Client: The target is a type II toxin-antitoxin system RelE/ParE family toxin from Hyphomicrobiales. Its largely helical site mixes aromatic and aliphatic side chains with charged ones. How does a nanobody cover the oily parts while leaving the polar groups satisfied?

Target sequence: MECRIVFHAKAEAELEQLYEDIAERASPAVAWNFVVGIRDHCLGLSTFPQRGTERVEIMPGLRIIGYRRAVSIVFAVDGERVLILGIFYAGRNITPELLEERL

Starting nanobody: QWQLVESGGGLVQAGGSLRLSCTASGFTGGLGITAWYRQTAGNEREWVAFITRSGNPNYAKSVKGRFTISRDNAKNTVYLQMNSLKPEDTAVYYCATIPLNLSSKNNNHWGQGTPVTVSS

Consultant: It has to fit target Tyr19, Pro28 and Trp32 while accommodating Glu12, Glu16 and Arg39. All structures and binding effects here come from computation, not measurement. Each step makes replacements in the nanobody and is compared with the incumbent, the best design so far.

Client: Start with p.Leu102Trp. In CDR3, Leu102 only grazes target Ile5, Arg39 and Leu43.

Consultant: Predicted affinity is lower, so the starting design stays. The variant has no reliable placement on the target. The indole may be too bulky, but there are no dependable contacts to confirm that.

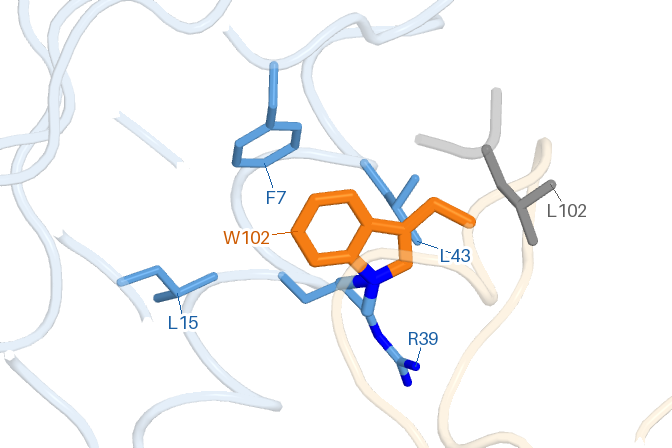
Replacement p.Leu102Trp, with the old side chain gray, the new one orange, and target Phe7, Leu15, Arg39 and Leu43 blue. In every panel, a dashed line is a polar contact in that particular model; the description keeps to bonds found in a majority of the models.

Client: What about p.Asn107Asp? This CDR3 asparagine lightly brushes target Arg39 and Leu43.

Consultant: It is predicted to be damaging and is dropped. The binding mode becomes uncertain, leaving the cause open. A nearby arginine does not guarantee that a carboxylate repays the cost of shedding water.

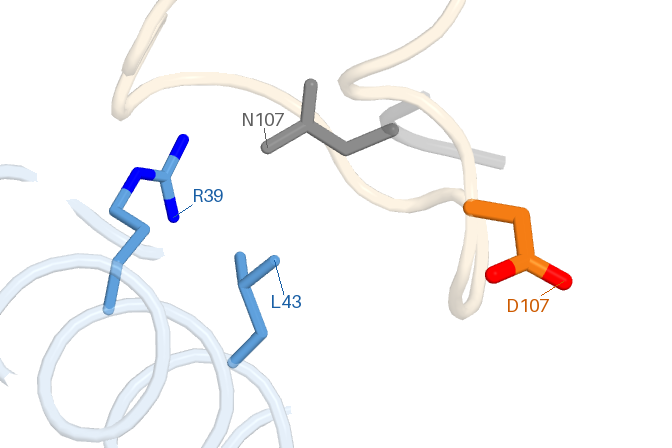
Replacement p.Asn107Asp, overlaid on the earlier pose, with target Arg39 and Leu43.

Client: Next, p.Ile98Phe with p.Ser104Met, both in CDR3. Ile98 rests against target Trp32, Val35 and Val36, while Ser104 just reaches target Leu43.

Consultant: The pair is predicted to destabilize the complex, and neither is kept. No trustworthy arrangement emerges. Either larger side chain could cause crowding, and this step cannot separate them.

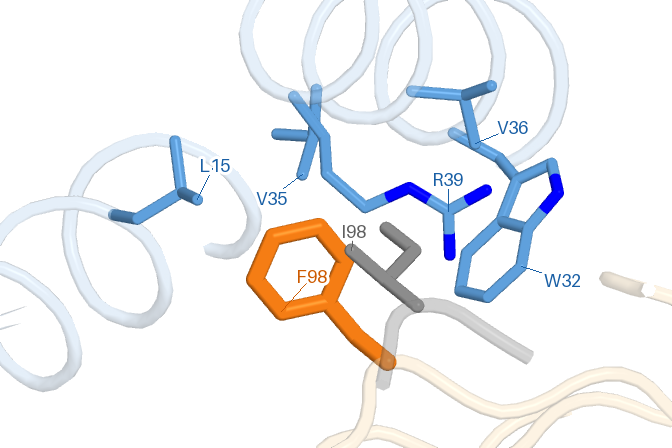
Replacement p.Ile98Phe amid target Leu15, Trp32, Val35, Val36 and Arg39.

Client: And p.Leu102Phe, at the leucine that skims target Ile5, Arg39 and Leu43?

Consultant: That is predicted to be advantageous and gives a new incumbent. Phe102 packs against those same residues, and its backbone hydrogen-bonds to the backbone of Ile5, in a target strand. Contacts shift elsewhere too: nanobody Asn56 gains a hydrogen bond to target Glu20, while nanobody Thr52 moves from Glu20 to target Tyr19. A phenyl ring plausibly fills space that leucine leaves empty, without tryptophan's bulk.

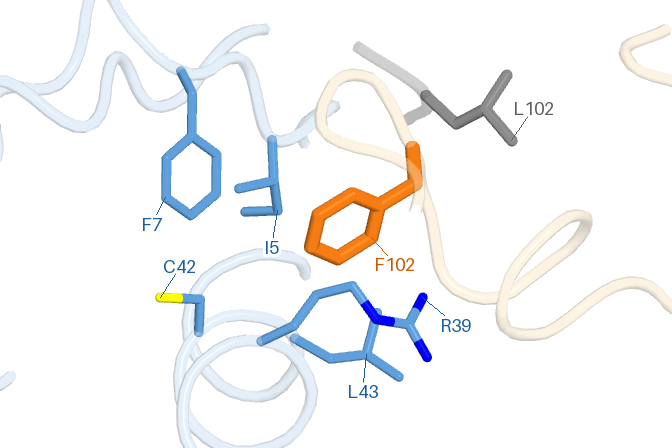
Replacement p.Leu102Phe with target Ile5, Phe7, Arg39, Cys42 and Leu43.

Client: Its neighbor Ser103 has only glancing contact with target Cys3, Arg4 and Leu43. What does p.Ser103Gly do?

Consultant: Predicted affinity is far lower, so serine stays. The variant cannot be placed with confidence. Glycine may loosen the loop that holds Phe102 against the target strand.

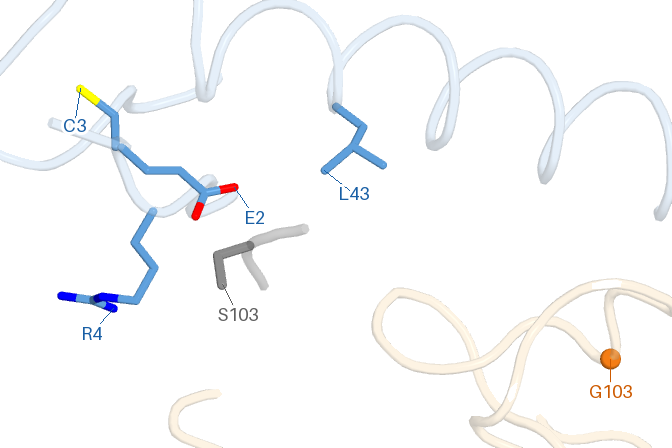
Replacement p.Ser103Gly, overlaid on the earlier pose, with target Glu2, Cys3, Arg4 and Leu43.

Client: Take p.Ile98Leu with p.Asn101Asp. Ile98 now lies against target Trp32, Val36 and Arg39, and Asn101, also in CDR3, hydrogen-bonds to target Arg4.

Consultant: Together they are predicted to be damaging, and the incumbent holds. With no dependable structure, I cannot tell whether leucine's different branching, the added charge or both are responsible.

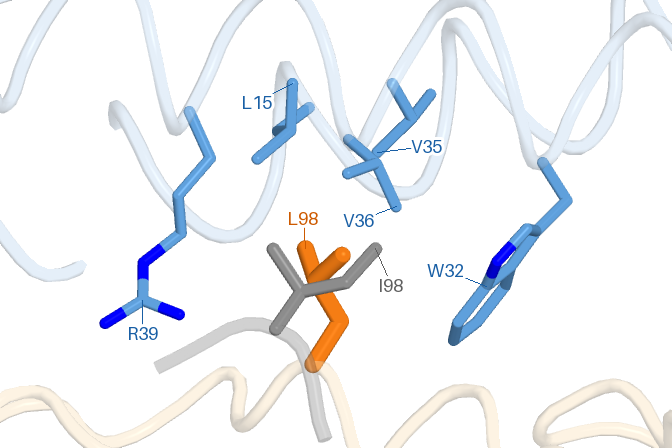
Replacement p.Ile98Leu among target Leu15, Trp32, Val35, Val36 and Arg39.

Client: What about p.Ile98Phe alone, against that same patch of target Trp32, Val36 and Arg39?

Consultant: It is predicted to destabilize the complex greatly, so isoleucine remains. No convincing binding mode appears. A rigid ring probably fits poorly against this face of the helix.

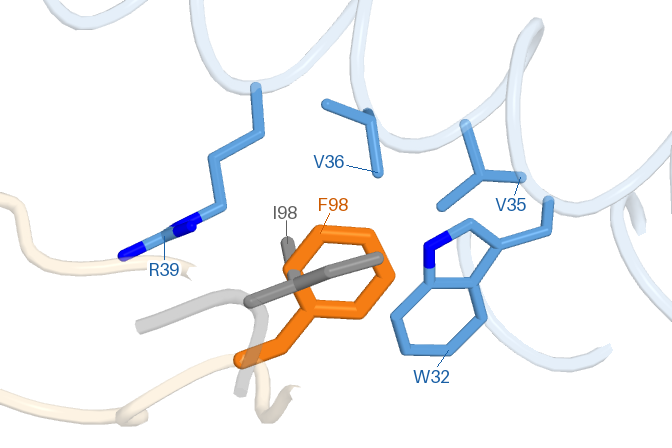
Replacement p.Ile98Phe beside target Trp32, Val35, Val36 and Arg39.

Client: Now p.Asn58Ser with p.Ala96Tyr. Asn58 in CDR2 leans on target Pro28, and Ala96 in CDR3 scarcely meets target Trp32.

Consultant: Predicted affinity is lower, and both are discarded. The geometry is uncertain. Tyrosine might crowd Trp32, though the shorter side chain at position 58 could also matter.

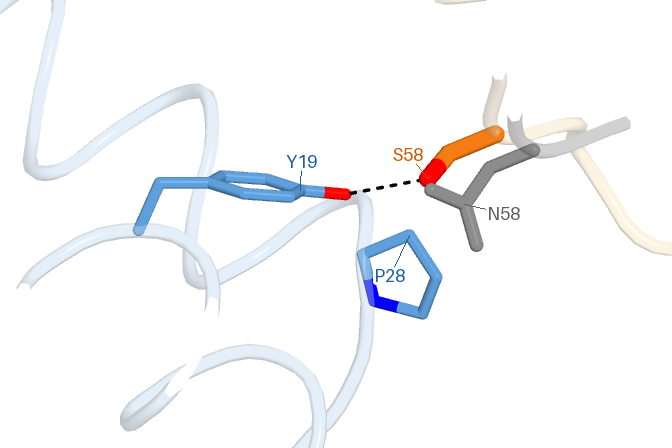
Replacement p.Asn58Ser near target Tyr19 and Pro28.

Client: Lys105 in CDR3 has no lasting contact with the target. How does p.Lys105Ser fare?

Consultant: It is predicted to be tolerated, with no clear gain, so the incumbent is unchanged. Serine finds no steady partner either, which may explain the indifference. Nanobody Thr52 and Asn58 lose their packing against target Tyr19 and Pro28, respectively, at no evident cost.

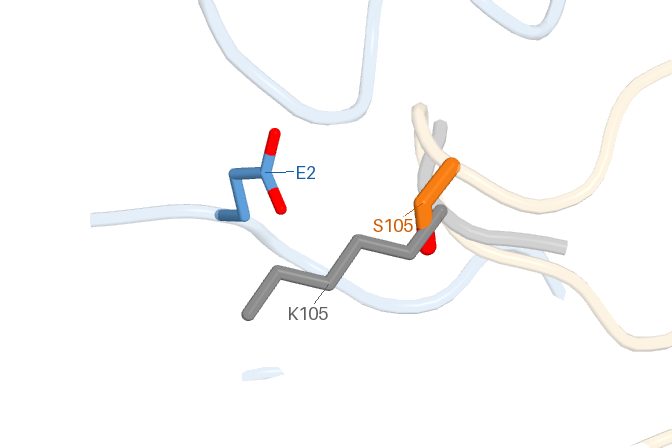
Replacement p.Lys105Ser with target Glu2.

Client: And p.Ser103Trp, where serine brushes target Cys3, Arg4 and Leu43?

Consultant: That is predicted to be severely damaging and is rejected. The nanobody's placement is again unreliable. Since both glycine and tryptophan fare badly, this spot may need a residue that is small without being too flexible.

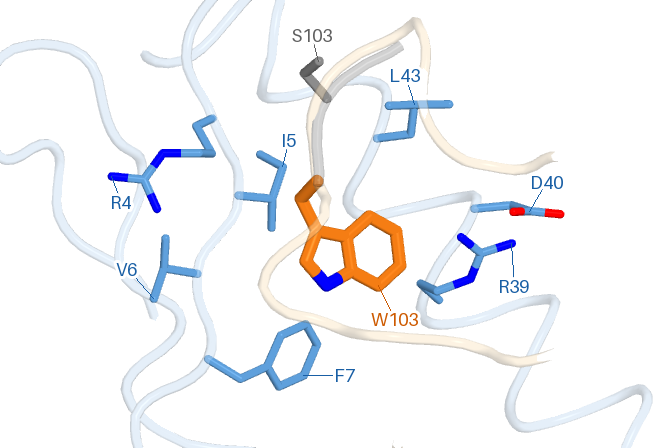
Replacement p.Ser103Trp, overlaid on the earlier pose, with target residues including Arg4, Ile5, Arg39 and Leu43.

Client: In CDR2, consider p.Phe50Ile with p.Arg53Gly. Phe50 contacts target Tyr19, Pro28 and Trp32. Arg53 packs and forms a salt bridge with target Glu12, and its backbone hydrogen-bonds to target Glu16.

Consultant: Predicted affinity is much higher, and both enter the incumbent. Ile50 keeps the same partners, while Gly53 retains only the backbone bond. Nanobody Ala96 now settles against target Trp32, although nanobody Asn108 loses a hydrogen bond to target Arg39. Less bulk may let the surfaces seat more closely, but neither replacement can be credited alone.

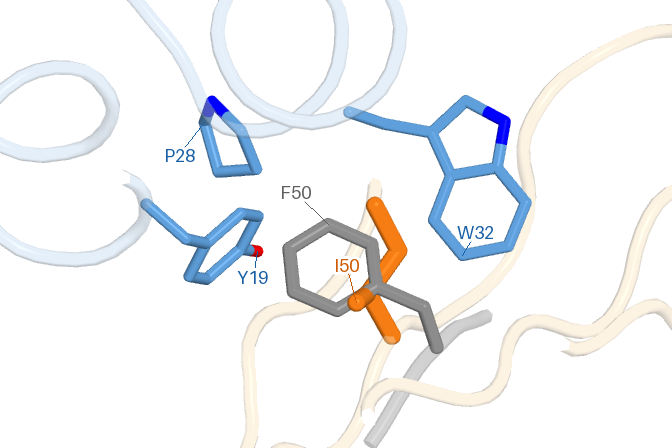
Replacement p.Phe50Ile with target Tyr19, Pro28 and Trp32.

Client: What of p.Ile98Met? Here Ile98 touches target Trp32, Val35, Val36 and Arg39.

Consultant: Predicted affinity is about the same, so isoleucine stays. Methionine keeps those contacts and reaches target Leu15, as does nanobody Leu100, while the backbone of nanobody Pro99 hydrogen-bonds to Arg39. The flexible chain probably adapts to the patch, but the cost of ordering it may cancel the gains.

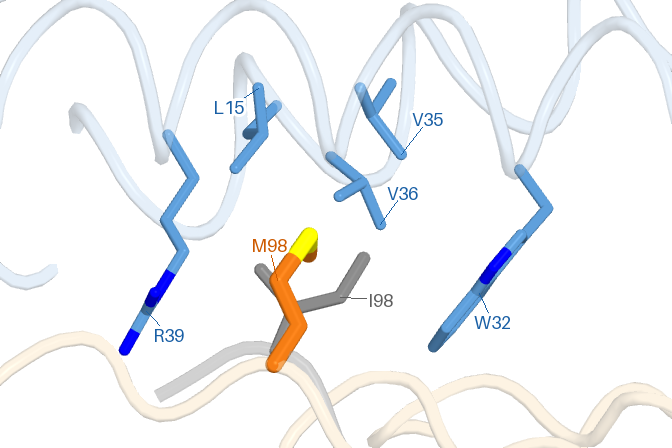
Replacement p.Ile98Met amid target Leu15, Trp32, Val35, Val36 and Arg39.

Client: And p.Ile98Tyr, starting from those same isoleucine contacts?

Consultant: It is predicted to destabilize the complex and is set aside. Tyrosine meets target Trp32, Val36 and Arg39 but loses Val35. New backbone hydrogen bonds, from nanobody Pro99 to target Arg39 and nanobody Ser104 to target Glu2, do not compensate. As with phenylalanine, a flat ring seems ill suited here.

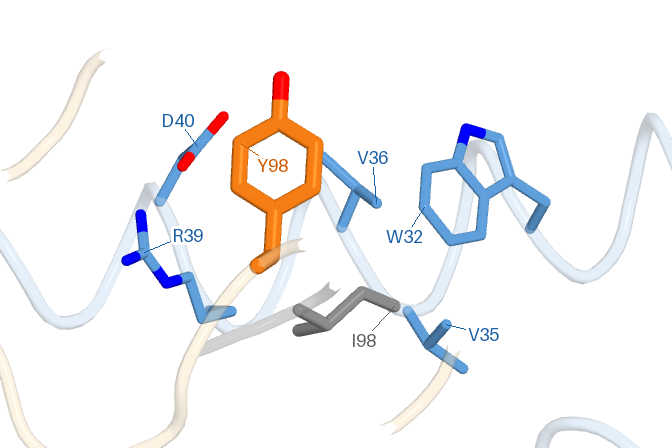
Replacement p.Ile98Tyr with target Trp32, Val35, Val36, Arg39 and Asp40.

Client: Nanobody Asn58 now hydrogen-bonds to target Tyr19 and rests on Pro28. What happens with p.Asn58Tyr?

Consultant: The replacement is predicted to be tolerated, without advantage, and is not carried forward. The ring lies against target Tyr19, Ala23 and Pro28, apparently trading the hydrogen bond for packing of similar worth.

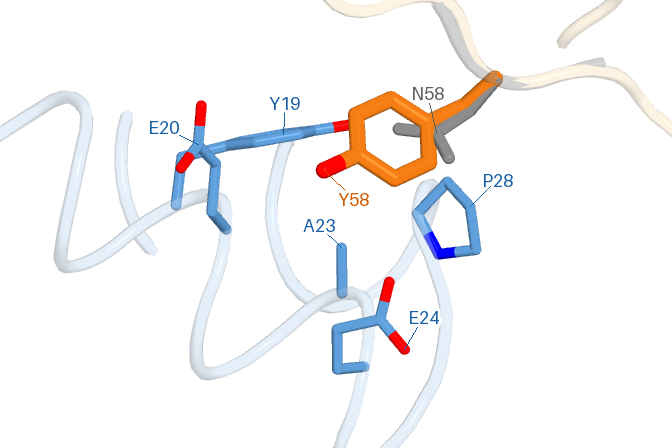
Replacement p.Asn58Tyr beside target Tyr19, Glu20, Ala23, Glu24 and Pro28.

Client: Next is p.Ile50Met with p.Phe102Met. Ile50 touches target Tyr19, Pro28 and Trp32. Phe102 contacts target Ile5, Arg39 and Leu43, with its backbone bond to Ile5.

Consultant: Predicted affinity is far lower, so the incumbent stands. Met50 keeps only Tyr19, and Met102 hardly reaches Ile5. Nanobody framework residue Tyr37 also loses its hold on target Trp32, and gains elsewhere fall short. Both hydrophobic patches seem to loosen, though each replacement's share is unknown.

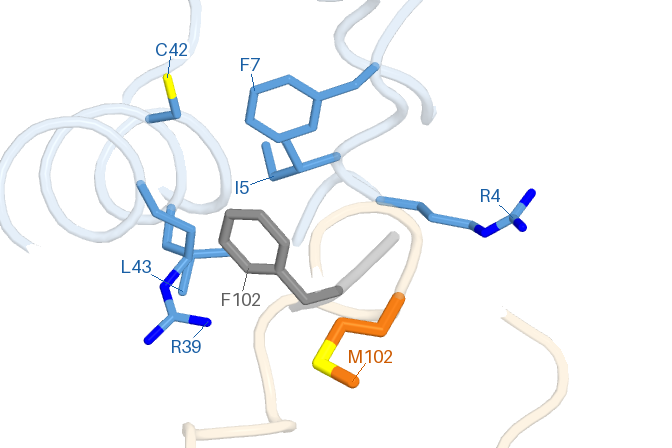
Replacement p.Phe102Met with target residues including Ile5, Phe7, Arg39 and Leu43.

Client: What about p.Pro99Gln? This CDR3 proline sits against target Arg39.

Consultant: It is predicted to stabilize the complex and joins the incumbent. Glutamine only grazes Arg39, so the contacts do not explain the gain. Removing proline's backbone constraint may help the loop settle.

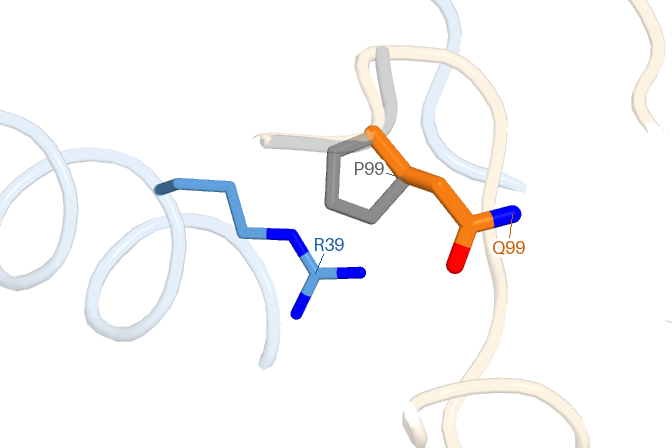
Replacement p.Pro99Gln beside target Arg39.

Client: Which design comes out best overall?

Consultant: The one carrying p.Phe50Ile, p.Arg53Gly, p.Pro99Gln and p.Leu102Phe. Its predicted affinity is far higher than the starting design's, and its interface is modelled with confidence.

Its sequence: QWQLVESGGGLVQAGGSLRLSCTASGFTGGLGITAWYRQTAGNEREWVAIITGSGNPNYAKSVKGRFTISRDNAKNTVYLQMNSLKPEDTAVYYCATIQLNFSSKNNNHWGQGTPVTVSS

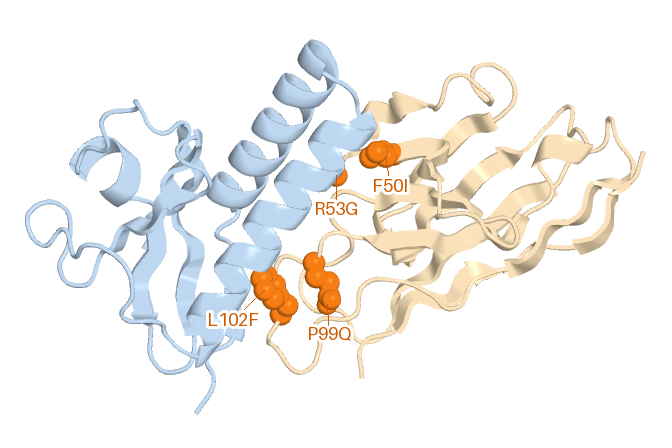
The whole final complex, with the target pale blue, the nanobody pale orange and side chains that differ from the start as orange spheres.

Client: So what does this target want from a binder?

Consultant: The predictions favor a close hydrophobic fit around target Trp32, supplied by nanobody Ile33, Ala35, Tyr37, Ile50, Ala96 and Ile98. Position 98 suits isoleucine or methionine. Ile50 is favored together with Gly53, even at the price of a salt bridge.

They also favor phenylalanine at nanobody position 102, against target Ile5, Arg39 and Leu43, with the backbones of nanobody Leu100 and Phe102 pairing with target Phe7 and Ile5. Polar nanobody residues Ser54, Asn56 and Asn101 hydrogen-bond to target Glu16, Glu20 and Arg4, respectively. Glutamine is preferred to proline at 99, while 58 accepts tyrosine and 105 accepts serine.

The predictions argue against phenylalanine or tyrosine at 98, tryptophan at 102, aspartate at 107, and exchanging Ser103 for glycine or tryptophan.